Designing an antibody against CutA

A tryptophan on a beta strand stands out among the tyrosines and glutamates of this site on CutA, a divalent-cation tolerance protein from Pseudomonadota. The binder is an antibody Fv with a heavy chain (HC) and a light chain (LC). All structures and binding changes here are computational predictions, not observations.

Target sequence: MSEVLLVVTNLPDRASAERVAEALVIQRVAACVNVLAECVSIYRWEGKLEHANEVPLLIKTTRAAYPKLEVALRKLHPYELPEIIALPVDTGLPEYLNWVVQETQTGNQA

Starting antibody: VH: QITLKESGPTLVKPTQTLTLTCTVSGFSLELRKINWIRQPPGKALEWLGVILAVDFIYYNAAFMSRLTITKDNSKNQVVLTMNNMDPVDTATYYCARYTDKPRSRAFEYWGQGTLVTVSS VL: DIQMTQSPSSLSASVGDRVTITCKASQDIRNTLAWYQQKPGKAPKLLIYDASNRNTGVPDRFSGSGYGTDFTFTISSLQPEDIATYFCQQYRNLPFTFGQGTKLEIK

Here is the predicted structure of the unmutated complex.
Amino acid sequence: MSEVLLVVTNLPDRASAERVAEALVIQRVAACVNVLAECVSIYRWEGKLEHANEVPLLIKTTRAAYPKLEVALRKLHPYELPEIIALPVDTGLPEYLNWVVQETQTGNQA
Amino acid sequence: QITLKESGPTLVKPTQTLTLTCTVSGFSLELRKINWIRQPPGKALEWLGVILAVDFIYYNAAFMSRLTITKDNSKNQVVLTMNNMDPVDTATYYCARYTDKPRSRAFEYWGQGTLVTVSS
Amino acid sequence: DIQMTQSPSSLSASVGDRVTITCKASQDIRNTLAWYQQKPGKAPKLLIYDASNRNTGVPDRFSGSGYGTDFTFTISSLQPEDIATYFCQQYRNLPFTFGQGTKLEIK
């Protein structure tokens, strides 16, 4: 069980996705963000089936940085209720996982 | 009850700077995004920009060189500043908030609008 | 920037008539289109979001359809209180852009 988390969120368009991704890396709340191809999100809202086109982000961060990442995402995300979920990274290339830890360390890191 | 209210109305001379304040209530400004939109008389609405966070703003490129949007969460205020005003900038200016519907950036909540007149 | 073109620019119809307004985007906007009603001196009121979803509290006579570039707004049975200007808005990409509006009058 590593310190690394994979966080998923979805943005409404590619320009917004790239700008949010850049901001997260600059703020060091994420080591790397992949901006994926557009997907279709299908969900129920108020009893109706709805569709949206979104751009997923895969965010590599750490358990220690996650609280600051979540605050940053809530402020920077265009949606009023953004999708933000975290998955634990069980294992991976040790040098890469260590690099993620190093890139998300700040003066405020607990 | 969600409300937004623009300051004004305002008369501005050409080349002067416009400052408009949007005061909000009924929601936390820290978590909500405020847009500025204007409507010249008899013309289509024009989106000016949106502020998501104190240091995270999207501007319409057509206005970017003279437009600044700031917010003060503790005062529930968002401020529009537009430099070098011209008679073509005469319009009703609105602040607006997105709908609470998920994944939509449609505008459900609007201020009443404020008339800004630019003339000599 | 994505240009939104509405037609017609004005329309006169009788109470009970079916009214149709169209909006065309200059490029594919998927379903990211809203329809608004605006009465003189008032802020716009959101009627339809995501091309076809009626906003809360909007009467059933208002509907929208379309995907991609061509969109339609319909009032199934015109009521006296529906006198207003109607316009579309795209929110696919920034800057958000609006149609020029359709002025609806009752004859």

Numbering is sequential along each chain. Antibody residues carry HC or LC, and the others belong to CutA. Each trial mutates the baseline, the best design so far.

Initially, CDR-H3 lies against Tyr43 and Trp45, CDR-H1 and CDR-H2 meet the helices bearing Arg19 and Lys75, and the light chain makes mostly polar contacts around Glu38 and Glu50.

Problem 1: What do HC K33W and HC P102M do?

Solution: The modelled interface deteriorates sharply. In the baseline, HC Lys33 hydrogen-bonds to the backbone of Arg74 and His77, while HC Pro102 rests on Tyr43 and Trp45. Tryptophan probably cannot replace lysine's multiple hydrogen bonds, but the variant has no reliable pose to inspect.

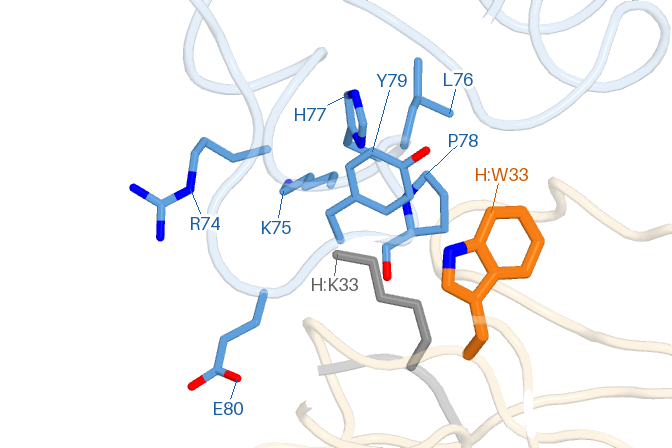
HC K33W near Arg74 and His77, with the old side chain gray, the new one orange and target residues blue. Each close-up shows one of several predicted models, with close polar atoms joined by dashes; the discussion ignores those that don't recur across predictions.

Problem 2: How about HC P102N with LC N93R?

Solution: The modelled interface deteriorates, and the antibody's placement becomes uncertain. LC Asn93 only grazes Asp13, whereas HC Pro102 sits against two aromatic rings. Polar asparagine may suit those rings less well than proline does.

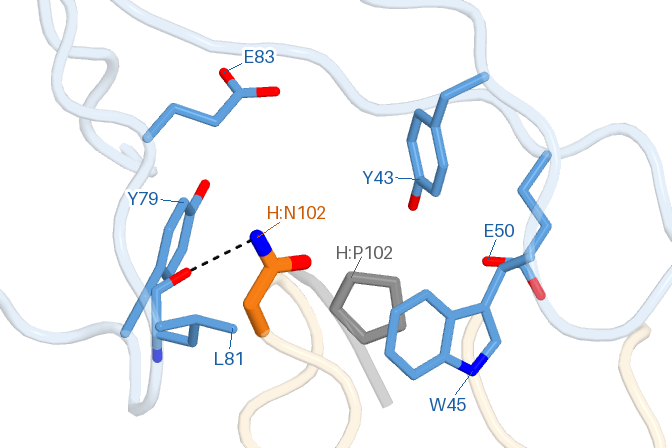
HC P102N beside Tyr43 and Trp45.

Problem 3: What follows from HC R103H and HC R105I in CDR-H3?

Solution: The modelled interface deteriorates, with no dependable pose. HC Arg103 forms salt bridges with Glu54 and Glu83, and HC Arg105 with Asp13. Removing both charges plausibly leaves this acidic surface short of partners.

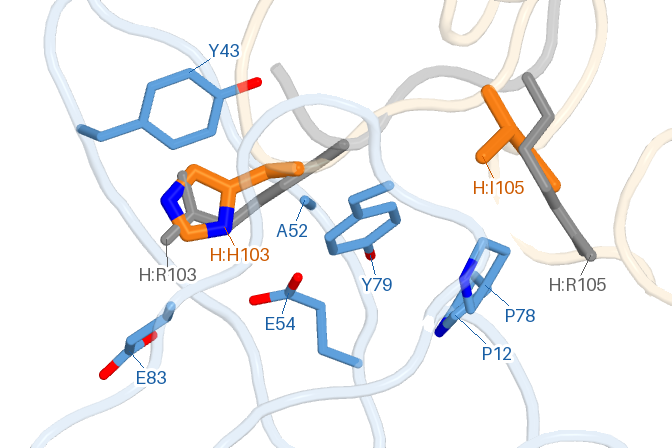
HC R103H and HC R105I with Pro12, Tyr43, Glu54 and Glu83.

Problem 4: How does HC F56M fare with HC R105K?

Solution: The modelled interface deteriorates greatly. HC Phe56 in CDR-H2 nestles against Arg19, Val20 and Leu76. Methionine lacks its flat ring, and lysine keeps the charge of HC Arg105 but changes its shape. Without a trustworthy pose, either could be responsible.

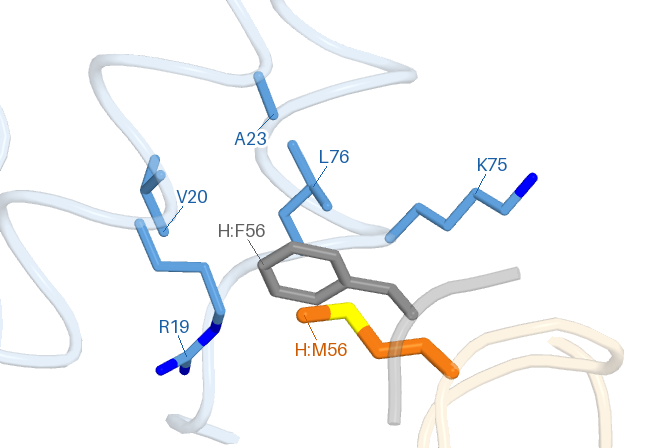
HC F56M among Arg19, Val20 and Leu76.

Problem 5: What happens with HC R103F and LC T56Q?

Solution: The modelled interface deteriorates severely, and no clear binding arrangement emerges. LC Thr56 hardly reaches Glu46, so suspicion falls on HC position 103, where phenylalanine offers Glu54 and Glu83 neither charge nor hydrogen bonds.

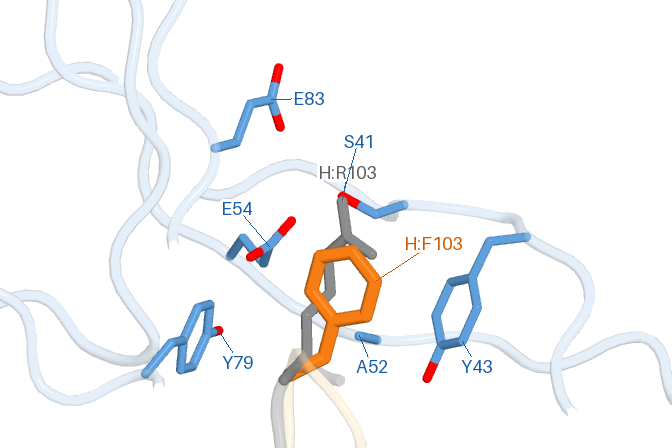
HC R103F near Tyr43, Glu54 and Glu83.

Problem 6: What about HC E30D and LC R92Y?

Solution: The modelled interface is essentially unchanged, and the baseline stays. The shorter HC Asp30 loses the salt bridge to Lys75, while LC Tyr92 trades a Glu38 salt bridge for packing against Asp13. Some packing by HC Arg32 and HC Leu52 also goes, but new hydrogen bonds from HC Lys33 and HC Tyr58 may compensate.

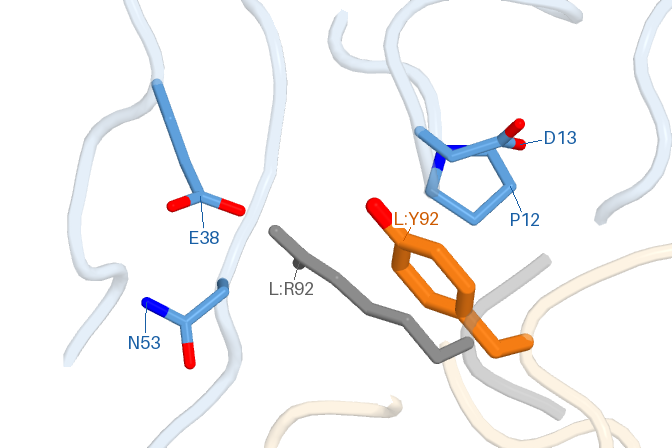
LC R92Y with Asp13 and Glu38.

Problem 7: What comes of HC K101Y plus LC R92K?

Solution: A large deterioration of the modelled interface follows, leaving the pose unresolved. HC Lys101 lies along Trp45 and pairs with Glu46, a double role that uncharged tyrosine probably cannot fill. The LC mutation preserves the charge that faces Glu38.

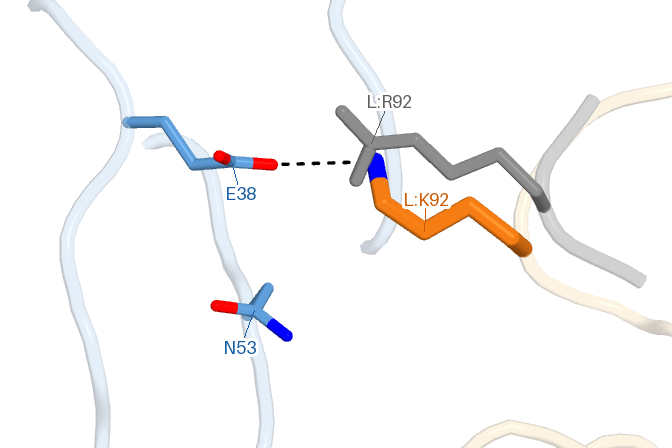
LC R92K near Glu38 and Asn53.

Problem 8: How does HC P102G combine with LC R92Y?

Solution: The modelled interface deteriorates steeply, and the antibody cannot be placed reliably. LC R92Y is tolerated in trial 6, which points toward the glycine. It removes the ring that meets Tyr43 and Trp45 and may loosen CDR-H3.

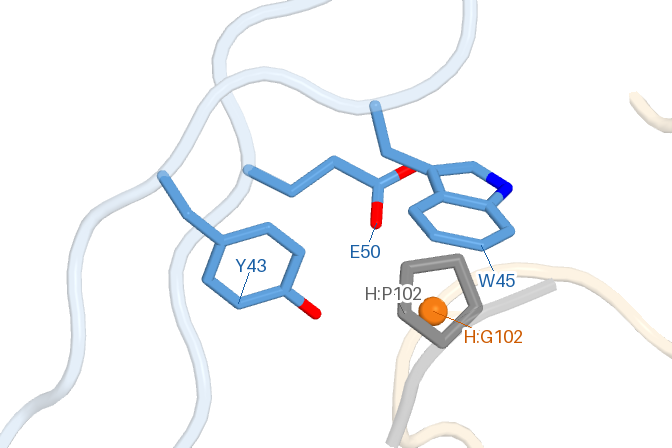
HC P102G beside Tyr43 and Trp45.

Problem 9: And HC P102G with HC Y58E?

Solution: Again the modelled interface deteriorates sharply, with no settled pose. HC Tyr58 leans on Arg19 in the baseline. Glutamate could attract that arginine, but any such benefit seems too small to offset losing both the tyrosine and proline rings.

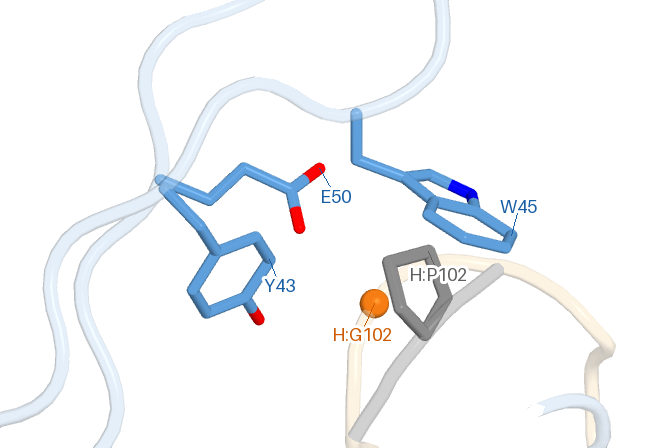
HC P102G with Tyr43, Trp45 and Glu50.

Problem 10: What do HC L31F and HC R103H do?

Solution: The modelled interface improves greatly, and this becomes the baseline. Where HC Leu31 touches only Arg74, the larger HC Phe31 spans Val71, Arg74 and Lys75 along the helix. HC His103 gives up arginine's salt bridges but keeps Tyr43 packing and hydrogen-bonds to Glu54, which a phenylalanine side chain cannot do.

Elsewhere, HC Lys33 gains hydrogen bonds to Tyr79 and Glu80, HC Tyr98 meets Pro78, and HC Pro102 leaves Tyr43. Neither mutation earns sole credit, though the result suggests that HC R105I contributes to the setback in trial 3.

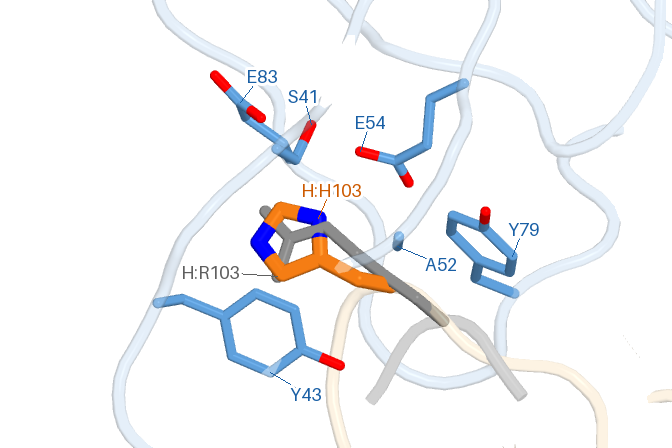
HC R103H near Tyr43, Glu54 and Glu83.

Problem 11: What follows from HC R32Y and LC R30N?

Solution: The modelled interface deteriorates. HC Tyr32 still touches Glu80 but loses the salt bridge and backbone hydrogen bond there. LC Asn30 stays against Asn53 but loses the Glu38 salt bridge. A new pairing of HC Lys33 with Glu80 apparently does not make up the difference.

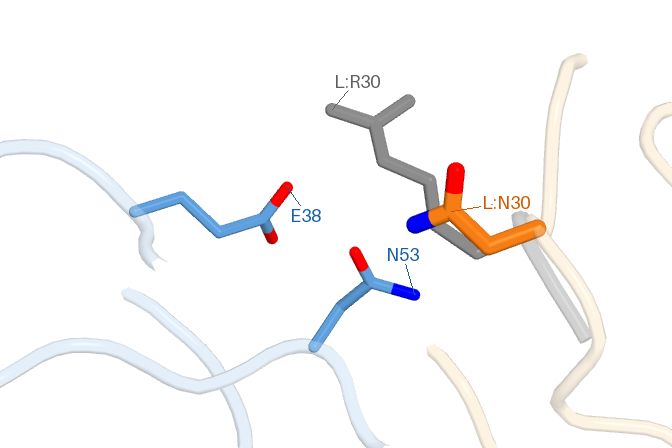
LC R30N beside Glu38 and Asn53.

Problem 12: How do HC F56I and LC R30I fare?

Solution: This pair makes the modelled interface deteriorate. HC Ile56 keeps Leu76 but exchanges Arg19 and Val20 for Lys75, and neighboring HC Ile57 loses its backbone hydrogen bond to Arg19. LC Ile30 cannot pair with Glu38, a loss shared with trial 11 that may matter in both.

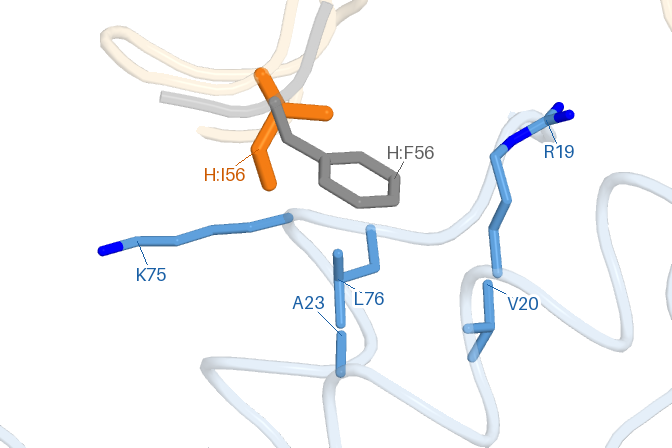
HC F56I among Arg19, Val20, Lys75 and Leu76.

Problem 13: What about HC F31E with LC R92K?

Solution: The modelled interface deteriorates severely, and no credible pose remains. Glutamate puts a charge where HC Phe31 covers Val71, Arg74 and Lys75, and burying it may be costly despite the positive neighbors. The effect of shortening the LC partner of Glu38 cannot be separated here.

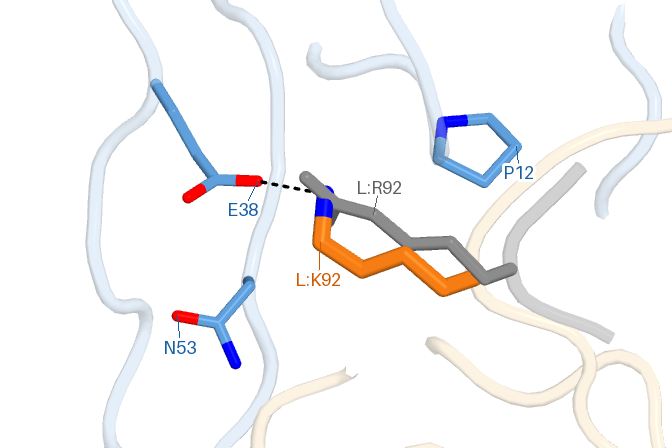
LC R92K with Pro12, Glu38 and Asn53.

Problem 14: What happens with HC Y98V and LC N31K?

Solution: The modelled interface deteriorates. The smaller HC Val98 touches Glu80 instead of Pro78, while LC Lys31 keeps the hydrogen bond to the His51 backbone and adds packing there. Losing the aromatic ring against Pro78 seems the likelier cost.

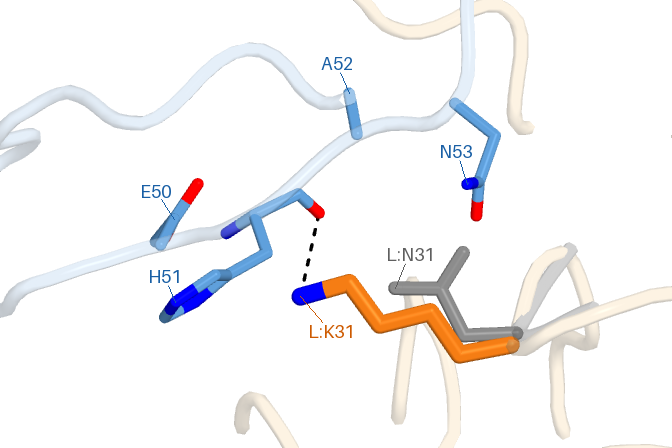
LC N31K near Glu50 and His51.

Problem 15: What comes of HC V54E plus LC R92K?

Solution: The modelled interface improves, and both mutations join the baseline. HC position 54 has no lasting target contact before or after, and LC Lys92 keeps the Glu38 salt bridge, so the contacts do not explain the gain. The lysine's acceptability here does suggest that the HC mutations drive the losses in trials 7 and 13.

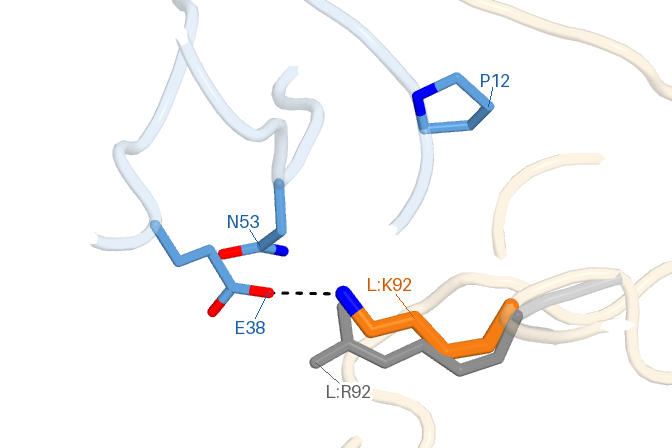
LC R92K beside Glu38 and Asn53.

Problem 16: What do HC F31P and HC R32S do to CDR-H1?

Solution: The modelled interface holds about level, so neither is kept. HC Pro31 merely brushes Arg74, and HC Ser32 holds Glu80 by a hydrogen bond without the salt bridge. New salt bridges, from HC Glu30 to Lys75 and HC Arg97 to Glu80, may balance those losses.

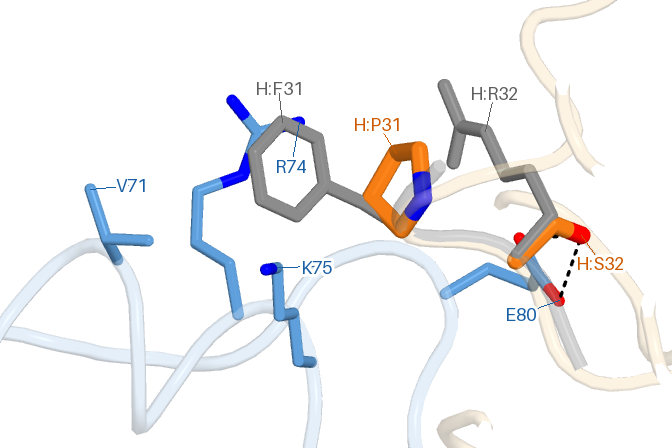
HC F31P and HC R32S with Arg74, Lys75 and Glu80.

Problem 17: How does HC I57F combine with HC F107I?

Solution: The modelled interface improves, and both are carried forward. HC Phe57 keeps the hydrogen bond from its own backbone to Arg19, and HC position 107 makes no consistent target contact with either side chain. The contacts leave this gain unexplained.

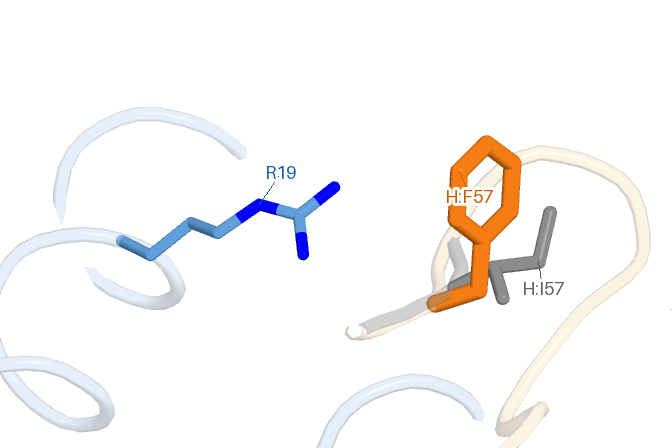
HC I57F beside Arg19.

The best design overall carries HC L31F, V54E, I57F, R103H and F107I, plus LC R92K. Its modelled interface is greatly improved over the start and is predicted with confidence.

Final antibody: VH: QITLKESGPTLVKPTQTLTLTCTVSGFSLEFRKINWIRQPPGKALEWLGVILAEDFFYYNAAFMSRLTITKDNSKNQVVLTMNNMDPVDTATYYCARYTDKPHSRAIEYWGQGTLVTVSS VL: DIQMTQSPSSLSASVGDRVTITCKASQDIRNTLAWYQQKPGKAPKLLIYDASNRNTGVPDRFSGSGYGTDFTFTISSLQPEDIATYFCQQYKNLPFTFGQGTKLEIK

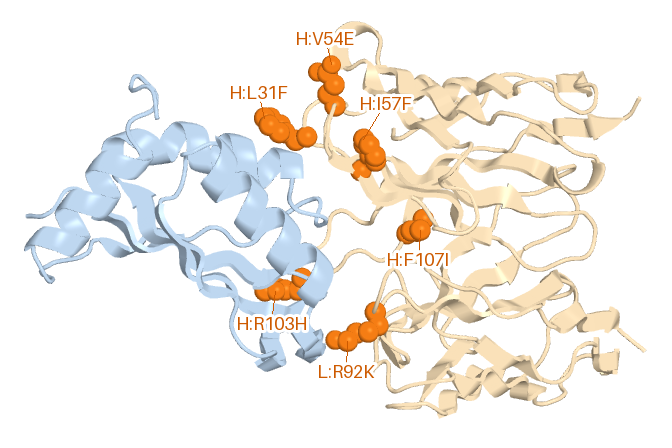
The final complex, with CutA pale blue, the antibody pale orange and side chains that differ from the start as orange spheres.

What does CutA want from a binder? Because the mutations come in pairs, preferences at single positions are inferences. Around Tyr43 and Trp45, the predictions favor lysine at HC 101, proline at HC 102 and a hydrogen-bond donor such as histidine at HC 103, facing Glu54. Along the helices and at Pro78, they favor aromatic rings at HC 31, 56, 58 and 98, with HC Lys33 bonding to the target backbone. They also favor positive side chains at LC 30 and 92 for Glu38, HC 105 for Asp13 and HC 32 for Glu80.

HC 31, HC 32 and LC 92 allow alternatives when other contacts appear to compensate. The changes to avoid, by these predictions, are replacing HC Pro102 or HC Phe56, putting glutamate at HC 31, putting tryptophan, tyrosine and phenylalanine at HC 33, 101 and 103 respectively, and removing the charge at LC 30.